A binder for this site on an archaeal glutaredoxin has to satisfy several kinds of chemistry at once. The target's helices present aromatic and aliphatic side chains among charged ones, while its loops expose backbone groups that need hydrogen-bond partners when water is displaced. The problem is to cover the nonpolar surface without leaving its polar neighbours unsatisfied.

Target sequence: MAEQADAPVVVWTSRGCGACVQAKRLLDGKRVAYKERRLKNDPAVQRAFARATGGARTVPQIVVGEHLVGGFDDLVNLERSGELDVMLGRAEPSTEKSLWQRLKRGFRG

Starting minibinder, 79 residues: MLKEIFLLYKMLDEDNQEIVVKKMSDEQFMAFRDYWIKNGGGKGYPPNLNDKPPPRDKKKLKKILKLVLKLVKKMKKQN

Backbone model:
Amino acid sequence: MAEQADAPVVVWTSRGCGACVQAKRLLDGKRVAYKERRLKNDPAVQRAFARATGGARTVPQIVVGEHLVGGFDDLVNLERSGELDVMLGRAEPSTEKSLWQRLKRGFRG
Amino acid sequence: MLKEIFLLYKMLDEDNQEIVVKKMSDEQFMAFRDYWIKNGGGKGYPPNLNDKPPPRDKKKLKKILKLVLKLVKKMKKQN
């Protein structure tokens, strides 16, 4: 049961953030459940954000499982490459592609 | 047309921005997100820690929302 569920997803946002709206829309389109953590003038929330993101200075910040994805552009890049599905636990890593890339580069090294 | 949608979208408050992106098909959204990123929208913003919304001109926002949704509808007809 639990092994078939998506990795937990956290989206850190703040008020009036257009890119945050876009990040949430991307996840909604993939039917990914996420928790929105809203930054506000609350030091405990700000400290939690700093710990989760290594001190990021912008929103949105997306965390999948224990991995910091980064901002909206990072999320889009992972979605385009199929890596987001792997991070979520929906797909296996592309071992064949990685092996082919290493063979092309002289993997025997 | 994506440029007009982008510029008007930025004038909307968060709630209306959510309405706009929810009205987009997944294909329209992918085109809009790519335009958004190409035009600097993917960089993000320093967090706004003031969680009180500013006063809103509901008439202005409603007009902008109607215009954006009309443009989104035109995107569908061109696809």

The binder initially meets the target through its second and third helices and adjoining loops. Each step makes one mutation in the parent sequence, meaning the best design so far. All structures and changes in binding are computational predictions, not laboratory measurements.

## Step 1: R33W

With R33W, the binder is predicted to end up binding worse. In the third helix, binder Arg33 lies against target Phe72 and Val76, near the like charge of Arg80. Tryptophan instead touches target Ala19, Phe72 and Asp73, hydrogen-bonding to the last. However, binder Phe32 and Ile37 lose packing contacts and binder Glu18 loses its salt bridge to target Lys24, suggesting that the bulky ring disturbs the wider fit. The mutation is discarded.

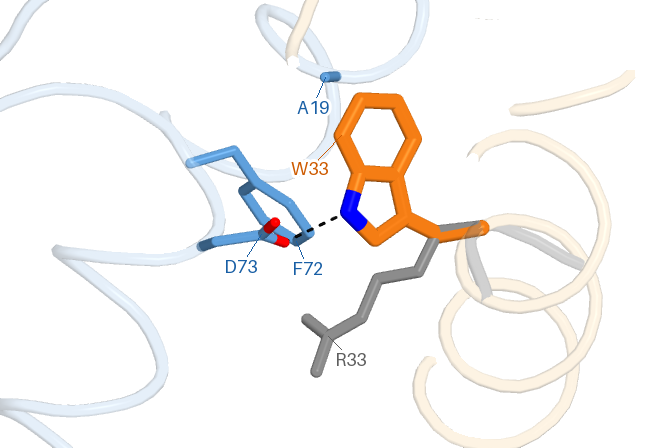
R33W near target Ala19, Phe72 and Asp73 (blue), with the old side chain gray, the new one orange and the old binder laid onto the new pose. These views use one predicted model apiece and draw its polar contacts as dashes; the description keeps to bonds found in a majority of the models.

## Step 2: L49D

According to the prediction, the L49D variant binds much like the parent sequence. Binder Leu49, in a loop, rests on target Leu39 and Lys40 and pairs backbones with Asn41. Aspartate retains target Lys40 but otherwise turns to Arg15, forming a salt bridge and a hydrogen bond. The exchange appears even, and leucine stays.

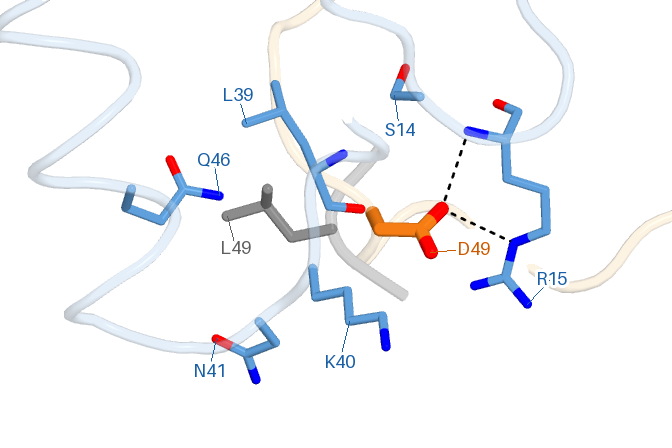
L49D with target Ser14, Arg15, Leu39, Lys40, Asn41 and Gln46.

## Step 3: R33D

Adding R33D to the binder should leave predicted binding about the same. Aspartate removes the like-charge pairing with target Arg80, keeps contact with Phe72 and hydrogen-bonds to Gln22, but no longer reaches Val76. Relieving the repulsion in this way is apparently insufficient, and the mutation is not kept.

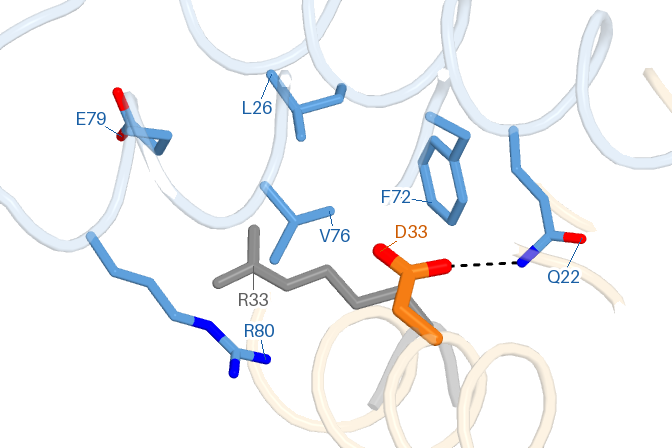
R33D with target Gln22, Leu26, Phe72, Val76, Glu79 and Arg80.

## Step 4: M24G

The modelled interaction between the target and the M24G variant suffers greatly. Binder Met24, between the second and third helices, hydrogen-bonds through its backbone to target Arg25. Glycine could do likewise, but its flexibility may loosen the connection between the helices. This remains conjecture because the variant cannot be placed reliably on the target. Methionine is retained.

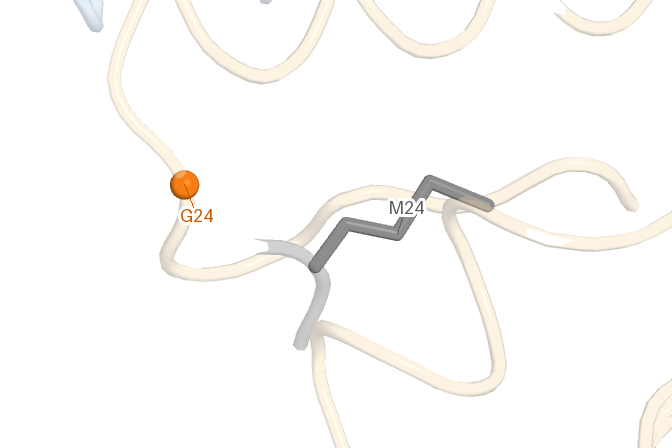
M24G laid onto the earlier design's pose, with no target residue near enough to draw.

## Step 5: K52R

K52R is computed to be strongly unfavorable for binding and is rejected. Binder Lys52, a loop residue, only grazes target Arg15, and the arginine variant has no dependable bound arrangement. Since the positive charge is conserved and the original contact is marginal, the contacts do not explain so large a loss.

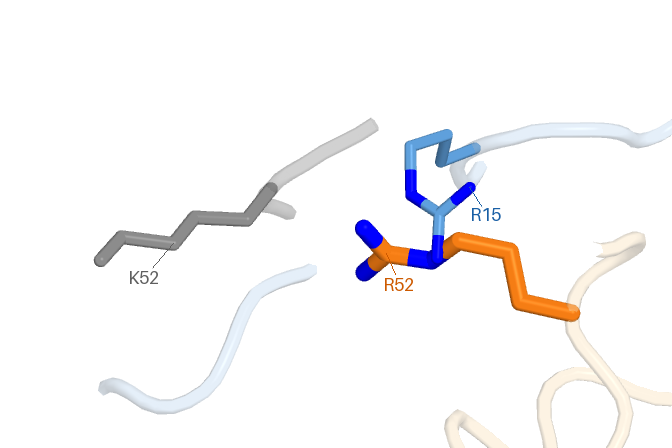
K52R laid onto the earlier design's pose, with target Arg15.

## Step 6: P54W

Variant P54W gives a predicted affinity on a par with the parent sequence. Binder Pro54 sits in a loop at the fringe of target Arg15, and tryptophan finds no consistent partner there. A large nonpolar ring presumably offers little without a surface to cover, and proline remains.

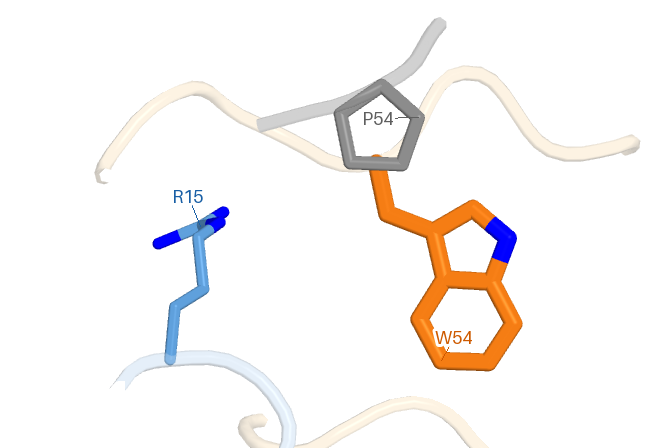
P54W with target Arg15.

## Step 7: K52E

As for K52E, the binder is expected to bind about as well as before. The glancing contact with target Arg15 becomes a hydrogen bond from the binder's backbone, but no salt bridge forms despite the opposite charges. Lysine thus seems dispensable, although the parent sequence keeps it.

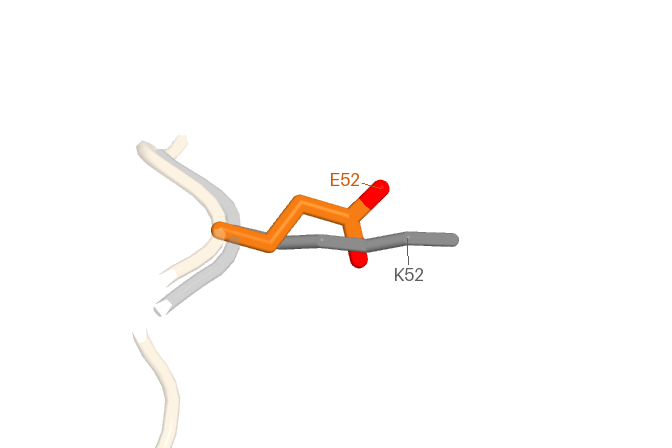
K52E, with no target residue near enough to draw.

## Step 8: N48H

The prediction has the N48H variant binding essentially no differently from the parent sequence. Binder Asn48 lies along target Arg15 and uses its loop backbone to hydrogen-bond to Ser14. Histidine preserves this arrangement and adds a hydrogen bond to target Arg15, which may merely replace one to water. It is not adopted.

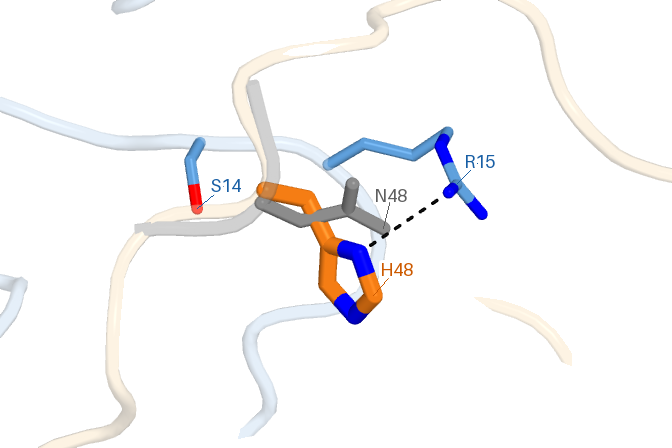
N48H with target Ser14 and Arg15.

## Step 9: G42Y

Introducing G42Y should make little difference to predicted binding. Binder Gly42, in the loop after the third helix, only brushes target Phe72 and Asp73, and tyrosine engages them no further. The ring appears tolerated but unused, so glycine stays.

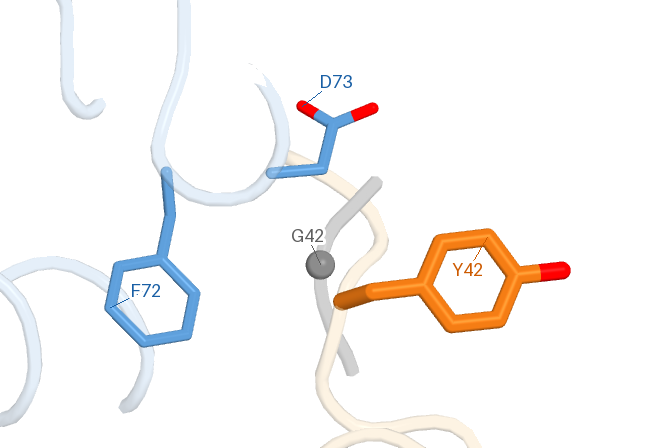
G42Y with target Phe72 and Asp73.

## Step 10: Q17I

The predicted interaction with the target suffers in the Q17I variant. Binder Gln17, in the second helix, contacts target Val21, and isoleucine extends this to Gly18. Elsewhere, binder Glu18 loses its salt bridge to target Lys24, and binder Asn50 its backbone hydrogen bond to target Arg15. The branched side chain may shift the binder enough to cost more than it adds, and it is dropped.

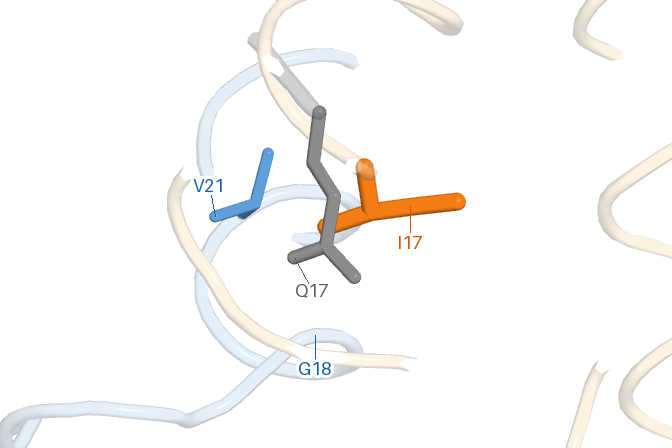
Q17I with target Gly18 and Val21.

## Step 11: L49V

L49V has no appreciable effect on computed binding. Valine preserves the backbone pairing with target Asn41 and lies against Lys40, Asn41 and Gln46, giving up Leu39. Together with L49D, this suggests that the loop position accommodates quite different side chains. The parent sequence is unchanged.

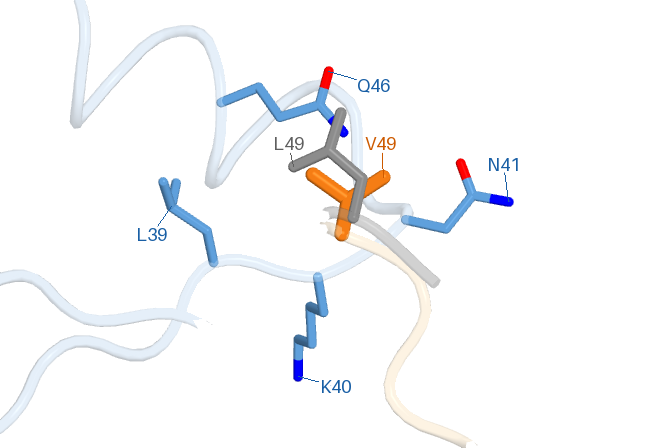
L49V with target Leu39, Lys40, Asn41 and Gln46.

## Step 12: W36Y

Variant W36Y brings a gain in predicted affinity. In the third helix, binder Trp36 contacts target Gly18, Gln22 and Phe72. Tyrosine keeps the latter two, settles against target Ala19 and hydrogen-bonds to its backbone. Either the smaller ring or the new bond could be responsible, and this step cannot separate them. W36Y enters the parent sequence.

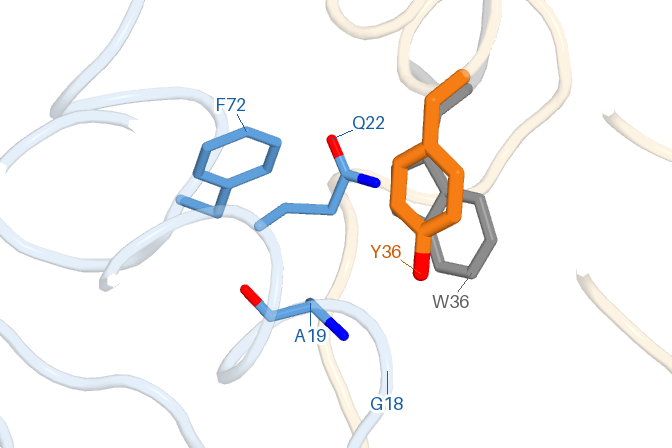
W36Y with target Gly18, Ala19, Gln22 and Phe72.

## Step 13: F29V

With F29V, the binder ends up with weaker predicted binding. Binder Phe29, in the third helix, spans target Gln22, Arg25 and Leu26, whereas valine reaches only Arg25. Binder Ser25 also loses its backbone hydrogen bond to that arginine. New contacts elsewhere with target Leu26 and Asp73 apparently cannot replace the ring's broad coverage, and phenylalanine is retained.

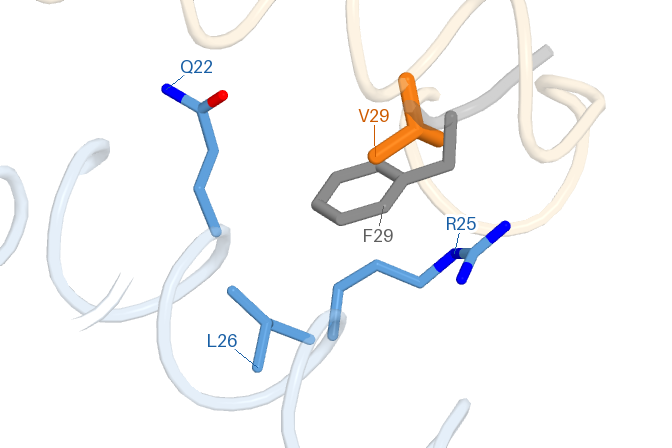
F29V with target Gln22, Arg25 and Leu26.

## Step 14: D34E

According to the prediction, the D34E variant binds about as well as the parent sequence. Binder Asp34, also in the third helix, forms a salt bridge with target Arg80, and glutamate reproduces it. The flexible arginine can probably meet a carboxylate at either length. Aspartate stays.

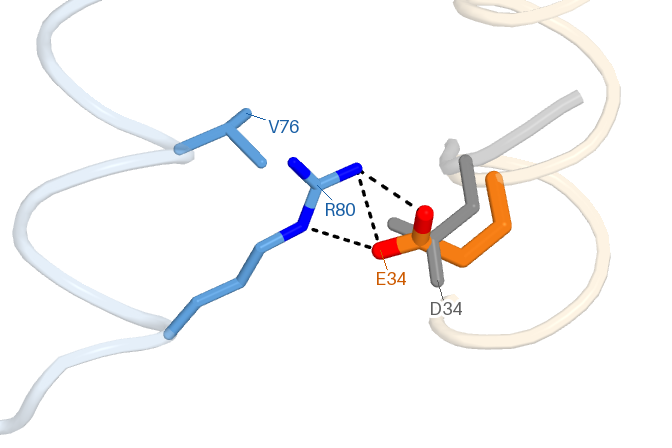
D34E with target Val76 and Arg80.

## Step 15: Y36F

Adding Y36F is expected to leave binding nearly unchanged. Phenylalanine still lies against target Ala19, Gln22 and Phe72, but cannot hydrogen-bond to the Ala19 backbone, and binder Tyr9 loses its bond to target Gln22. The advantage over tryptophan therefore probably comes from the fit of a single ring more than from the hydroxyl. Tyrosine is carried forward.

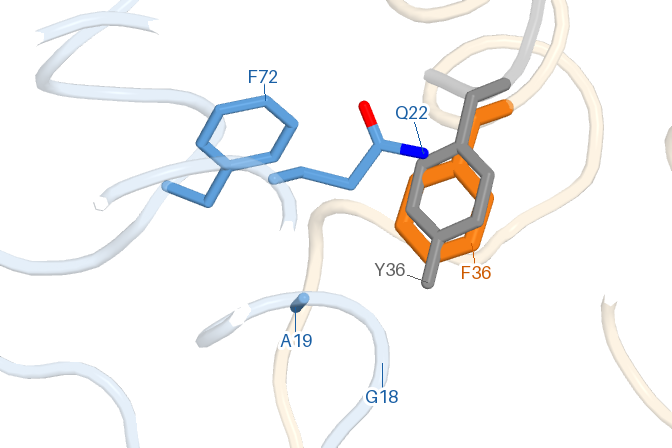
Y36F with target Gly18, Ala19, Gln22 and Phe72.

## Step 16: R33A

The modelled interaction between the target and the R33A variant benefits. Alanine still touches target Phe72, giving up Val76 and the like-charge approach to Arg80. Nearby, binder Phe29 now reaches target Phe72 and binder Met30 reaches target Leu26, while binder Tyr9 hydrogen-bonds to the backbone of target Gly18. Tryptophan and aspartate also removed the positive charge without benefit, albeit before W36Y, so the likelier explanation is that a small side chain lets its neighbours close in. R33A joins W36Y in the parent sequence.

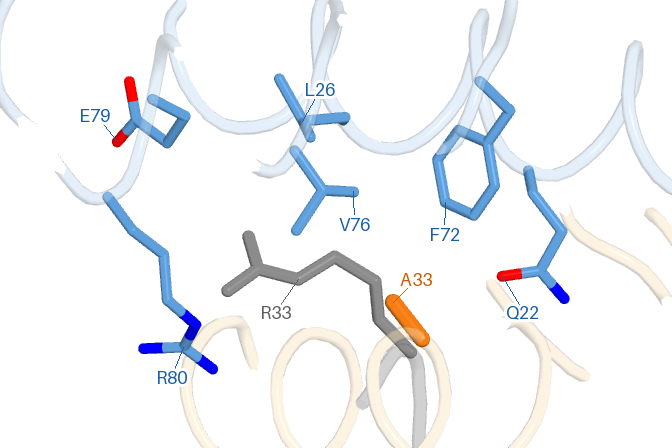
R33A with target Gln22, Leu26, Phe72, Val76, Glu79 and Arg80.

## Step 17: V21Q

V21Q is predicted to be unfavorable for binding. In the second helix, binder Val21 meets target Arg25 through both packing and a backbone hydrogen bond. Glutamine keeps these and bonds to target Gln22, but binder Tyr9 loses its bonds to target Gly18 and Gln22, and binder Ser25 its bond to target Arg25. The new amide may compete with an established polar network, and it is rejected.

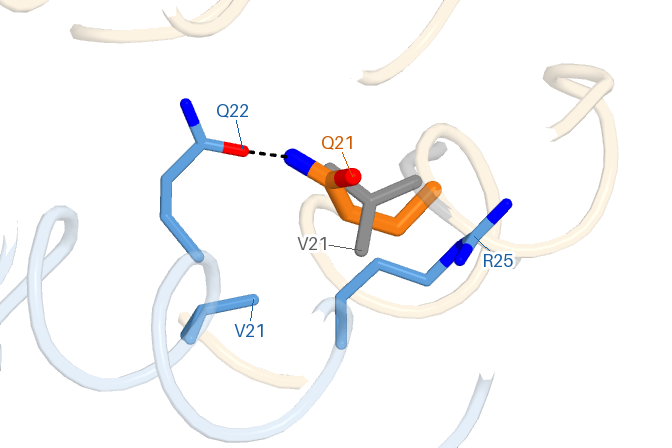
V21Q with target Val21, Gln22 and Arg25.

## Step 18: A33L

Variant A33L shows a loss of predicted affinity. Leucine adds target Gln22 to alanine's contact with Phe72, but binder Phe29 parts from target Phe72, and binder Met30 from target Leu26 and Arg80. This undoes packing gained with alanine, supporting the inference that bulk here holds the neighbours away. Alanine remains.

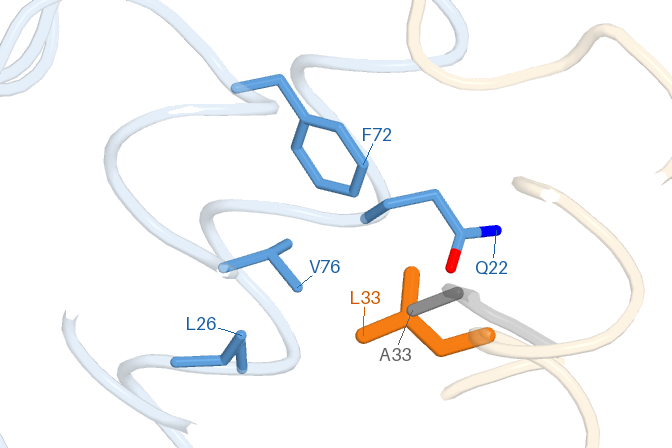
A33L with target Gln22, Leu26, Phe72 and Val76.

## Step 19: I37R

As for I37R, predicted binding ends up about where it was. Like binder Ile37 in the third helix, arginine covers target Phe72, Asp73 and Val76, and it adds a salt bridge to Asp73 and a hydrogen bond to Asn77. It also brings positive charge near target Arg80, while binder Tyr9, Phe29 and Lys43 lose contacts. Gains and costs seem to cancel, and isoleucine is kept.

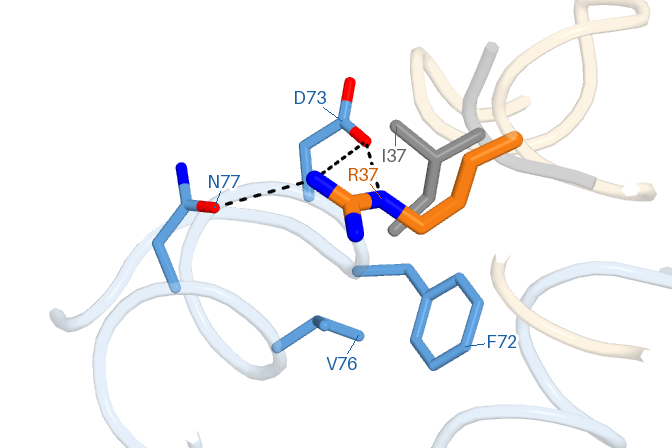
I37R with target Phe72, Asp73, Val76 and Asn77.

## The resulting design and the preferences of the site

The best design overall carries W36Y and R33A, and its predicted binding is far better than that of the starting design.

Final sequence: MLKEIFLLYKMLDEDNQEIVVKKMSDEQFMAFADYYIKNGGGKGYPPNLNDKPPPRDKKKLKKILKLVLKLVKKMKKQN

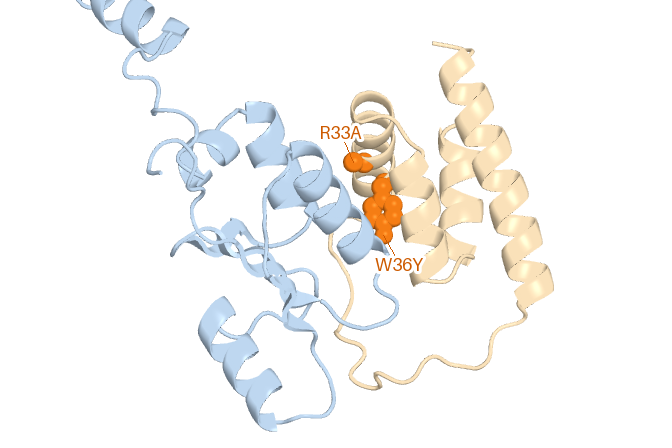
The final complex, with the target pale blue, the binder pale orange and the side chains changed by R33A and W36Y as orange spheres.

The predictions favor a binder whose third helix fits closely over target Ala19, Gln22, Leu26 and Phe72. On the binder, this calls for a broad side chain such as phenylalanine at position 29, a small one such as alanine at 33, and a single aromatic ring, tyrosine or phenylalanine, at 36. Either acidic residue at binder position 34 pairs with target Arg80, and either isoleucine or arginine at 37 covers target Phe72 and Val76.

Around this core, the modelled interface holds target Arg25 with binder Asp26 and the backbones of binder residues 21, 24 and 25. Binder Glu14 pairs with target Arg38, binder Tyr9 bonds to target Gly18 and Gln22, and the binder's long loop contributes many backbone hydrogen bonds, with no gain from any side chain tried there.

The predictions argue most strongly against glycine at binder position 24 and arginine at 52, although neither loss is structurally explained. They also disfavor valine at 29, tryptophan or leucine at 33, isoleucine at 17 and glutamine at 21. At the last three positions, new local contacts come at the expense of existing ones, so the favored side chains are those that leave the surrounding interface intact.